Q: The target is a DRBM domain-containing protein from Rhizoctonia solani.

Target sequence: MSRQPDPVMTLNNILQRQGRTNALLWKETSAGPAHDPTWTVTAFIDRVEYGYGICTRKMDARQEAARKALEALMLVEMTDRL

Starting minibinder sequence: MLSSAERALVRLIISGNLDYVLYVFRRGRKKGVEISPALVRSQKNKIYDKYKGLLTDEEAEEVREQMNKDVDEFLREEQ

Co-folded model of the target and the binder:
């Protein structure tokens, strides 16, 4: 399988190019027993929820959140052409 | 203050901008993009805040209520 670009890095790079370096924030919460946690990571851009991921590993949840946030950001970018 | 005719044009611009946002979001949703309610409301607020100062207080409130109704309808479509 081909290796995809790091979605967290991609999201940071896009926002940096837009002059919005401090806009991205993460909320990370866990649930379930300590030996088998479920992590929810949510990406916020300018305090607005753009995407979240749920995985057993926090890093995987963050990558999923970033990927979903990228998809939503592309839609927002399309609307900003007004 | 803008004339009554100019404010009517502003109201049309607001409704058109929101219609376009919701159109884009509907297309994205059909392609599997997850769109949070907070994101939809944020886009509505950006449009409203951009133009509300060009309207009377009463007109701005009427517009805000209609925009919220349109957004609520969009969000219900996902259920």
């Amino acid at each position: 399988m081909s290796r995809q670009p790091d979605p967290v890095m991609t999201l940071n790079n896009i926002l940096q190019r837009q002059g919005r370096t401090n806009a991205l924030l993460w909320k990370e919460t866990s649930a379930g027993p300590a030996h088998d946690p479920t992590w929810t990571v949510t990406a916020f851009i300018d305090r607005v929820e753009y995407g979240y991921g749920i995985c057993t590993r926090k890093m995987d949840a963050r990558q999923e959140a970033a990927r979903k946030a990228l998809e939503a950001l592309m839609l927002v970018e399309m609307t900003d052409r007004l | 203050m803008l004339s009554s005719a100019e404010r009517a044009l502003v109201r049309l611009i607001i409704s058109g901008n929101l219609d376009y946002v919701l159109y884009v979001f509907r297309r994205g949703r059909k392609k599997g993009v997850e769109i949070s309610p907070a994101l939809v409301r944020s886009q509505k607020n950006k449009i409203y805040d951009k133009y509300k100062g060009l309207l009377t207080d009463e007109e701005a409130e009427e517009v805000r209520e209609q925009m919220n109704k349109d957004v609520d309808e969009f969000l219900r479509e996902e259920q």

A: All structures and outcomes here are computed predictions, with no binding measurements behind them.

Q: What do the binder substitutions Y20L, V24L, E34N and Q43R do to binding?

A: They greatly weaken predicted binding. In the parent sequence, binder Y20 and V24 lie against the target helix around T79, Q43 hydrogen-bonds to that threonine, and E34 forms a salt bridge with target K68. Asparagine lacks the charge for that bridge, but the candidate has no reliable placement, so the cause is unresolved.

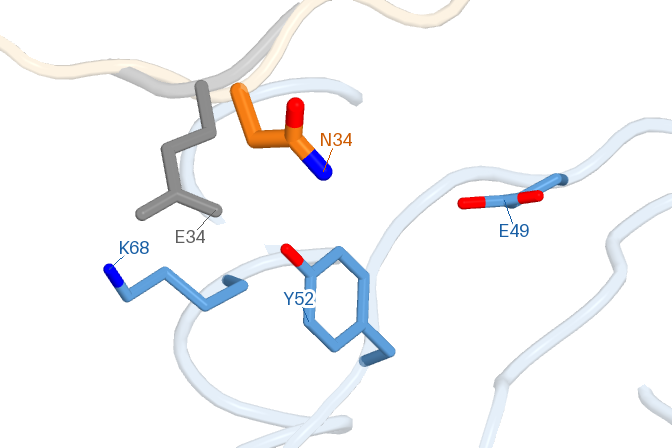
E34N is shown near target E49, Y52 and K68, with the old side chain gray, the new one orange and target residues blue. Dashes in these pictures mark polar contacts in a single prediction; some don't hold up in repeat predictions, and the text doesn't count them.

Q: Do F25S, S36H and L39H weaken or strengthen the binder's grip?

A: They weaken the predicted grip sharply, leaving no clear binding mode. Binder F25 normally meets target L75, S36 hydrogen-bonds to the backbone of target E49, and L39 sits against target V48, Y50 and V76. Polar replacements for F25 and L39 probably sacrifice hydrophobic packing.

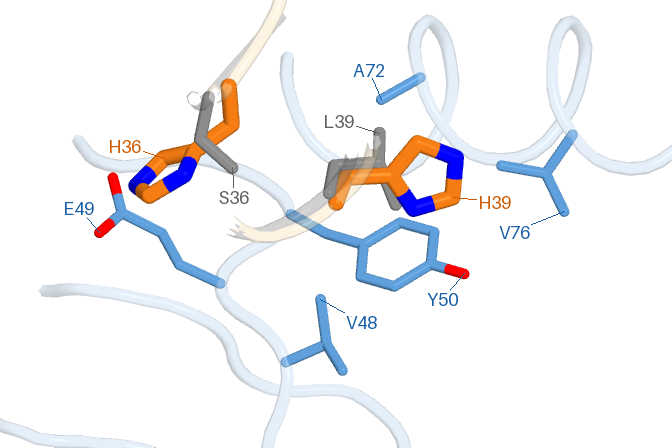
L39H and S36H are overlaid on the parent pose near target V48, E49, Y50 and V76.

Q: Where does a candidate with Y20V, A38N and L39R land relative to the parent sequence?

A: Far below it in the predictions, with its position uncertain. Binder A38 only grazes target V48 and E49, whereas L39 occupies a nonpolar patch that likely suits charged arginine poorly. Valine may also fall short of target T79 and L82, which binder Y20 reaches.

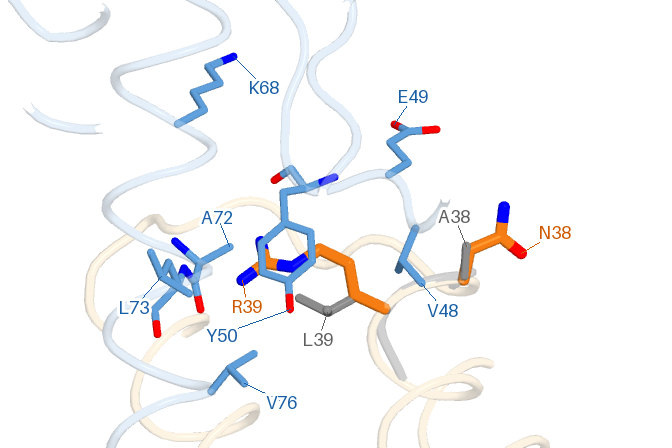
L39R and A38N are overlaid on the parent pose near target V48, E49, Y50 and V76.

Q: Do V24Y, F25M and V33Y strengthen binding?

A: No, predicted binding gets much weaker. All three original binder residues touch target L75. Two bulky tyrosines could crowd that cluster, though there is no dependable complex to confirm it.

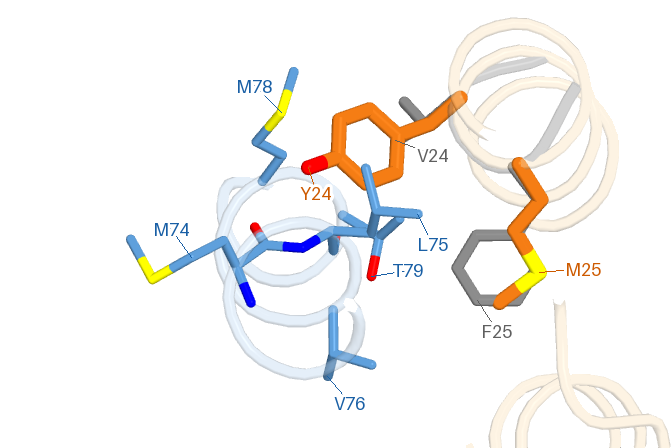
V24Y and F25M are overlaid on the parent pose near target L75, V76, M78 and T79.

Q: How is binding affected by E34I and S42E?

A: Negatively, according to the prediction. In the binder's loop, I34 loses the salt bridge to target K68 and only brushes target Y50 and A72. Binder E42 touches target V48 as serine does, so the lost charge pair is the more visible explanation.

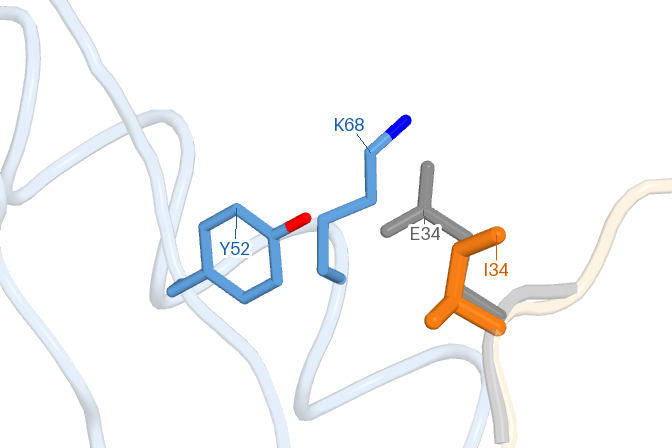
E34I is shown near target Y52 and K68.

Q: Tell me whether Y20W, V33N and S36R leave binding better or worse.

A: Much worse, as modelled, with no trustworthy docking. Binder V33 normally rests against target E71 and L75, where asparagine would offer less nonpolar surface. The larger W20 and R36 might also fit poorly beside target T79 and E49, respectively.

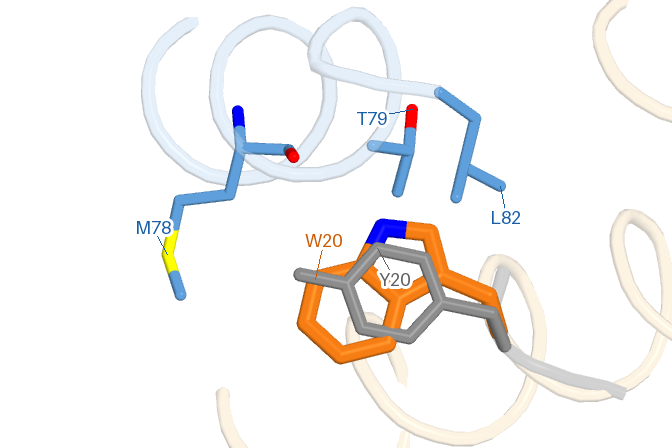
Y20W is overlaid on the parent pose near target M78, T79 and L82.

Q: What do Y20F, E34I, S36H and Q43Y do to binding?

A: They are predicted to weaken it severely. Binder position 20 loses just a hydroxyl, while the other substitutions replace the polar partners of target K68, E49 and T79. Those links may matter, but the new contacts cannot be read reliably.

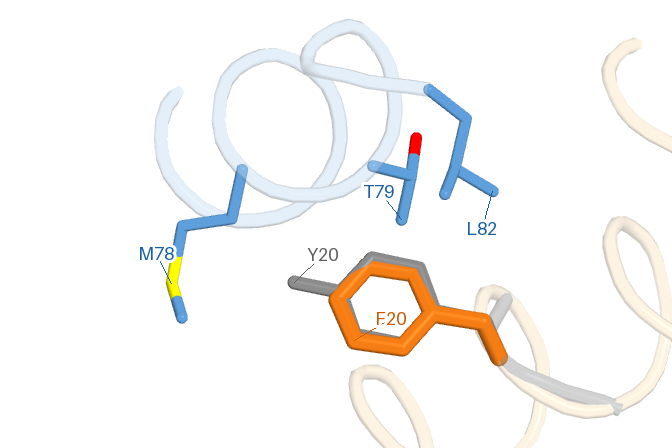
Y20F is overlaid on the parent pose near target M78, T79 and L82.

Q: Do N17V and G28K loosen or tighten the grip?

A: They loosen the modelled grip greatly, and no convincing complex emerges. On the binder's first helix, N17 normally contacts target L82 and G28 skims target L75. A long, charged lysine may be hard to accommodate where glycine has no side chain.

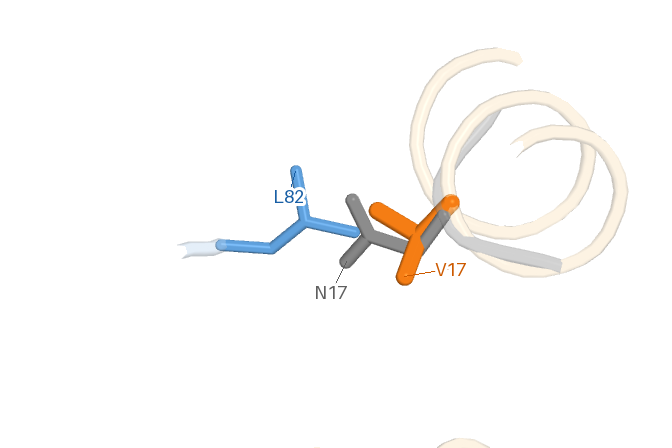
N17V is overlaid on the parent pose near target L82.

Q: Where does the candidate with V33L, S36A and Q43V land?

A: Far below the parent sequence in predicted binding, with no settled orientation. Alanine and valine cannot offer side-chain hydrogen bonds to target E49 and T79, the partners of binder S36 and Q43. Either that or leucine's extra bulk beside target L75 could contribute.

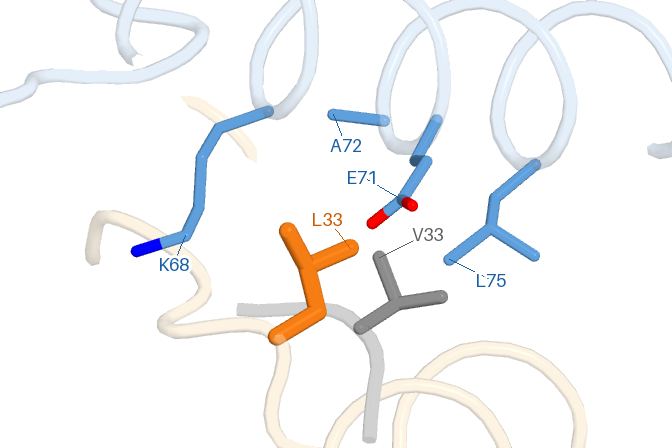
V33L is shown near target K68, E71, A72 and L75.

Q: Do V21N, G28L and S42W strengthen binding?

A: No, it is expected to be far weaker. Binder V21, which touches target T79, turns polar, while small residues facing target L75 and V48 become large. Lost packing and crowding are both plausible, but the candidate's placement is too uncertain to tell.

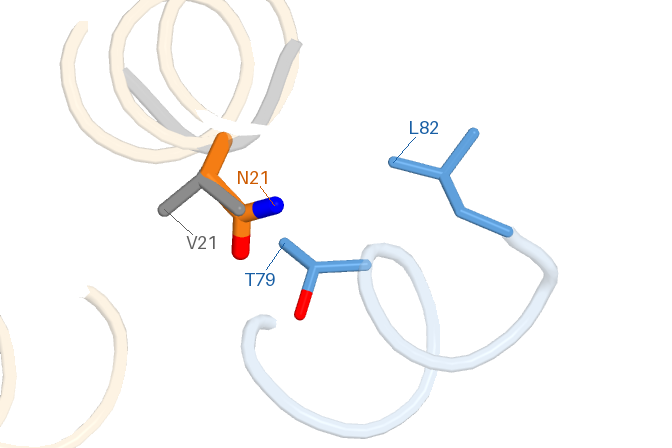
V21N is overlaid on the parent pose near target T79 and L82.

Q: How is binding affected by G28T and Q43L?

A: Very negatively in the prediction, which finds no reliable arrangement. Leucine cannot reproduce the hydrogen bond from binder Q43 to target T79, and threonine adds bulk near target L75. Each G28 replacement accompanies a large drop, suggesting limited room, though none comes alone.

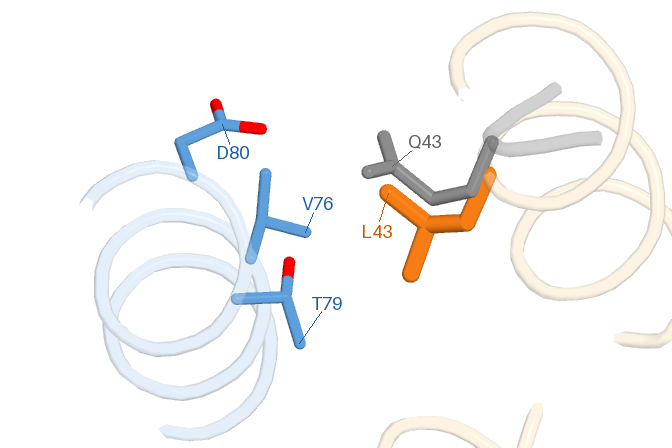
Q43L is shown near target V76, T79 and D80.

Q: Tell me whether L9A, G16A and N17H leave binding better or worse.

A: Better, as predicted, and this candidate becomes the parent sequence. Binder H17 touches target L82 just as N17 does, and positions 9 and 16 have no consistent target contact, so contacts do not explain the gain. Alanine in place of glycine may steady the first helix.

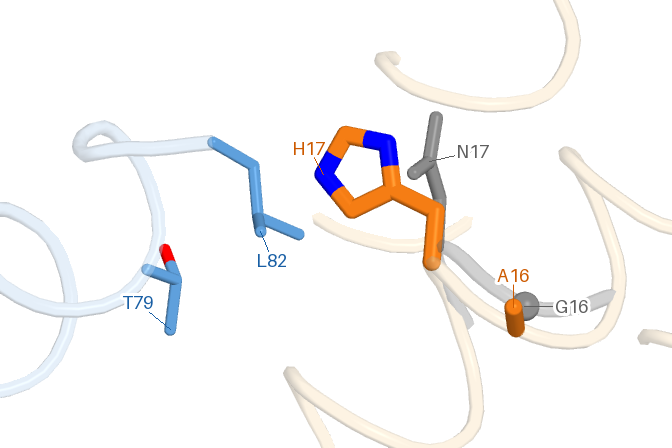
N17H and G16A are shown with target T79 and L82.

Q: What do H17N, V21M, E34V and Q43M do to binding?

A: They weaken predicted binding. Binder N17 and M21 keep their positions' contacts with target L82 and T79. However, V34 loses the salt bridge to target K68, and M43 still touches target V76 but loses the hydrogen bond to T79. Those polar losses may explain the decline.

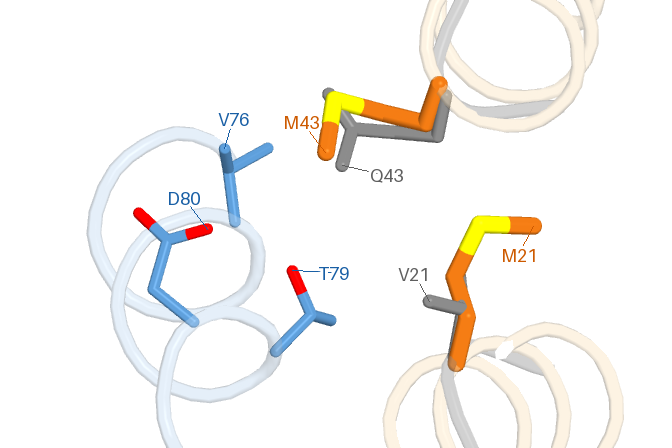
Q43M and V21M are shown near target V76, T79 and D80.

Q: Do V10T, A38S, V40A and E78A weaken or strengthen the grip?

A: They strengthen the computed grip, and all four carry forward. On the binder's second helix, A38's glancing contact gives way to a hydrogen bond from S38 to the backbone of target E49. A small hydroxyl plausibly suits this strand. The other three positions make no steady target contact, though their contribution cannot be excluded.

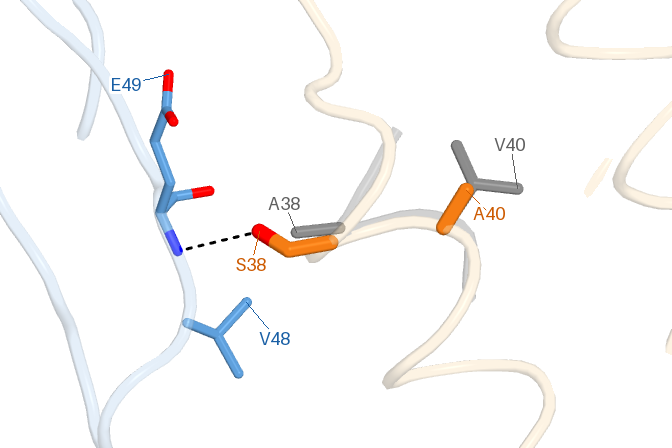
A38S and V40A are shown with target V48 and E49.

Q: Where does a candidate with A8K and E34Y land relative to the parent sequence?

A: Above it in the predictions, so it becomes the new parent sequence. Binder Y34 trades the salt bridge with target K68 for a hydrogen bond to target E49 and packing against E49, G51 and Y52. Binder V33 also gains contact with target A72. Tyrosine's ring and hydroxyl seem to engage the strand in a way isoleucine and valine do not. Binder K8 has no steady target contact, but its effect is not separated.

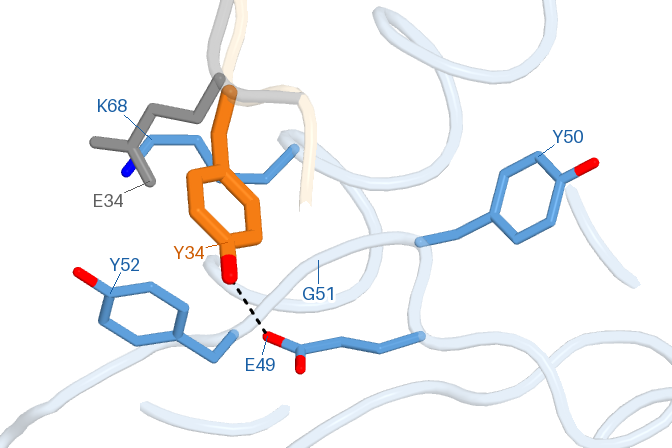
E34Y is shown near target E49, Y50, G51, Y52 and K68.

Q: Do V21L, V33Y and S38W strengthen binding?

A: No, modelled binding gets much weaker. Binder W38 loses the backbone hydrogen bond to target E49, and Y33 loses target A72 while keeping E71 and L75. Binder L21 still meets target T79, and I35 picks up target L75. Large rings appear ill suited to position 33, position 38 or both.

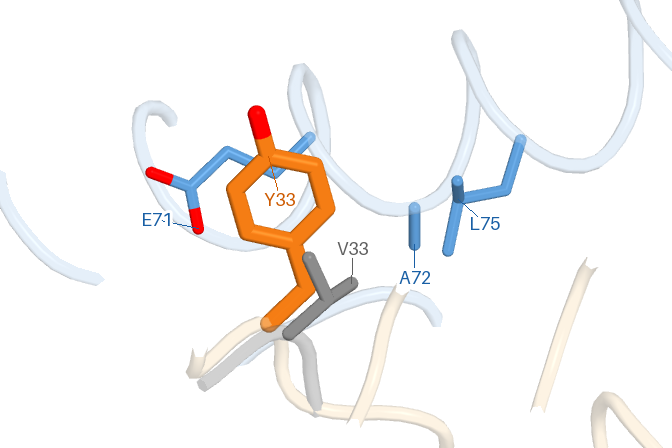
V33Y is shown near target E71, A72 and L75.

Q: How is binding affected by F25A, Y34H, L39Y and K46V?

A: It is predicted to suffer badly, with no dependable pose. In the parent sequence, binder F25 covers target L75 and V76, and K46 forms a salt bridge with target D80. The substitutions remove that ring and that charge, while altering Y34 and L39 along the target strand, so several losses may combine.

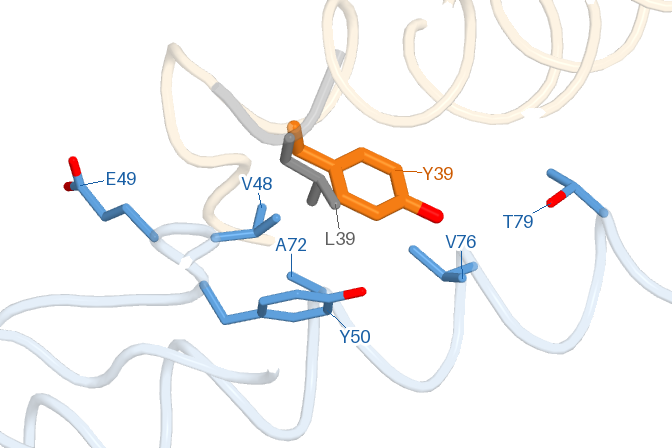
L39Y is overlaid on the parent pose near target V48, Y50, A72 and V76.

Q: Tell me whether H17F, V24E and V33K leave binding better or worse.

A: Far worse, as computed. Binder F17 retains target L82, but E24 and K33 both lose target L75, and K33 also loses target A72. Charged side chains probably cover this hydrophobic surface less well than valines.

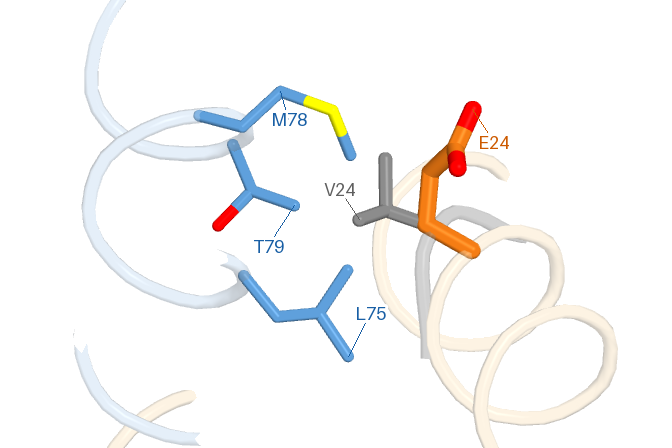
V24E is shown near target L75, M78 and T79.

Q: What do Y20F, L39R and K46R do to binding?

A: They greatly weaken predicted binding and leave the binder's position unclear. Y20F keeps a ring for target T79 and L82, and K46R keeps a positive charge for target D80. L39R, bringing charge to the patch at target V48, Y50 and V76, is the likeliest cause, though it is not isolated.

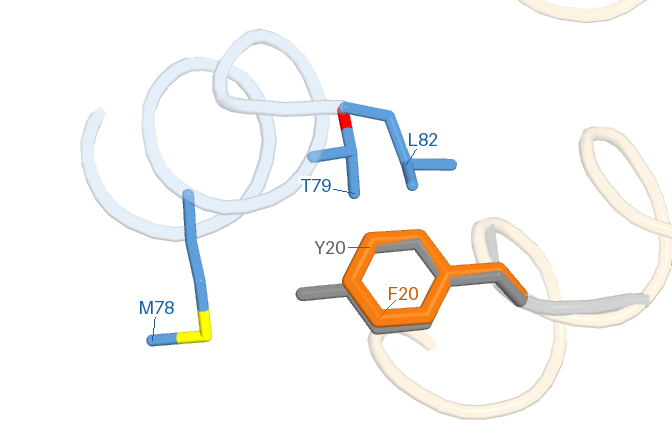
Y20F is overlaid on the parent pose near target M78, T79 and L82.

Q: Which design is best overall?

A: The one carrying A8K, L9A, V10T, G16A, N17H, E34Y, A38S, V40A and E78A. It is predicted to bind far better than the start, with a confidently modelled interface.

Final sequence: MLSSAERKATRLIISAHLDYVLYVFRRGRKKGVYISPSLARSQKNKIYDKYKGLLTDEEAEEVREQMNKDVDEFLREAQ

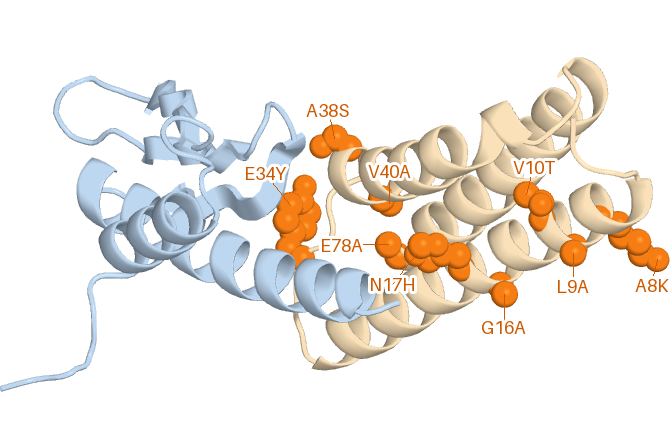
The final complex shows the target in pale blue and the binder in pale orange, with side chains that differ from the start as orange spheres.

Q: What does this target want from a binder?

A: The predictions favor hydrophobic coverage of the target helix from A72 to L82: compact binder V21, V24 and V33, alongside the rings of H17, Y20 and F25. Binder L39 spans target V76 and the strand residues V48 and Y50, with S42 and Q43 adding packing nearby.

Along the strand, they favor tyrosine at binder position 34 and small hydroxyl side chains at 36 and 38, all hydrogen-bonding to target E49. Binder K46 supplies a positive partner for target D80.

They disfavor charge at binder positions 24, 33 and 39, added bulk at 28, 33, 36 and 38, and loss of the ring at 25. Because every candidate combines substitutions, these individual preferences remain inferences.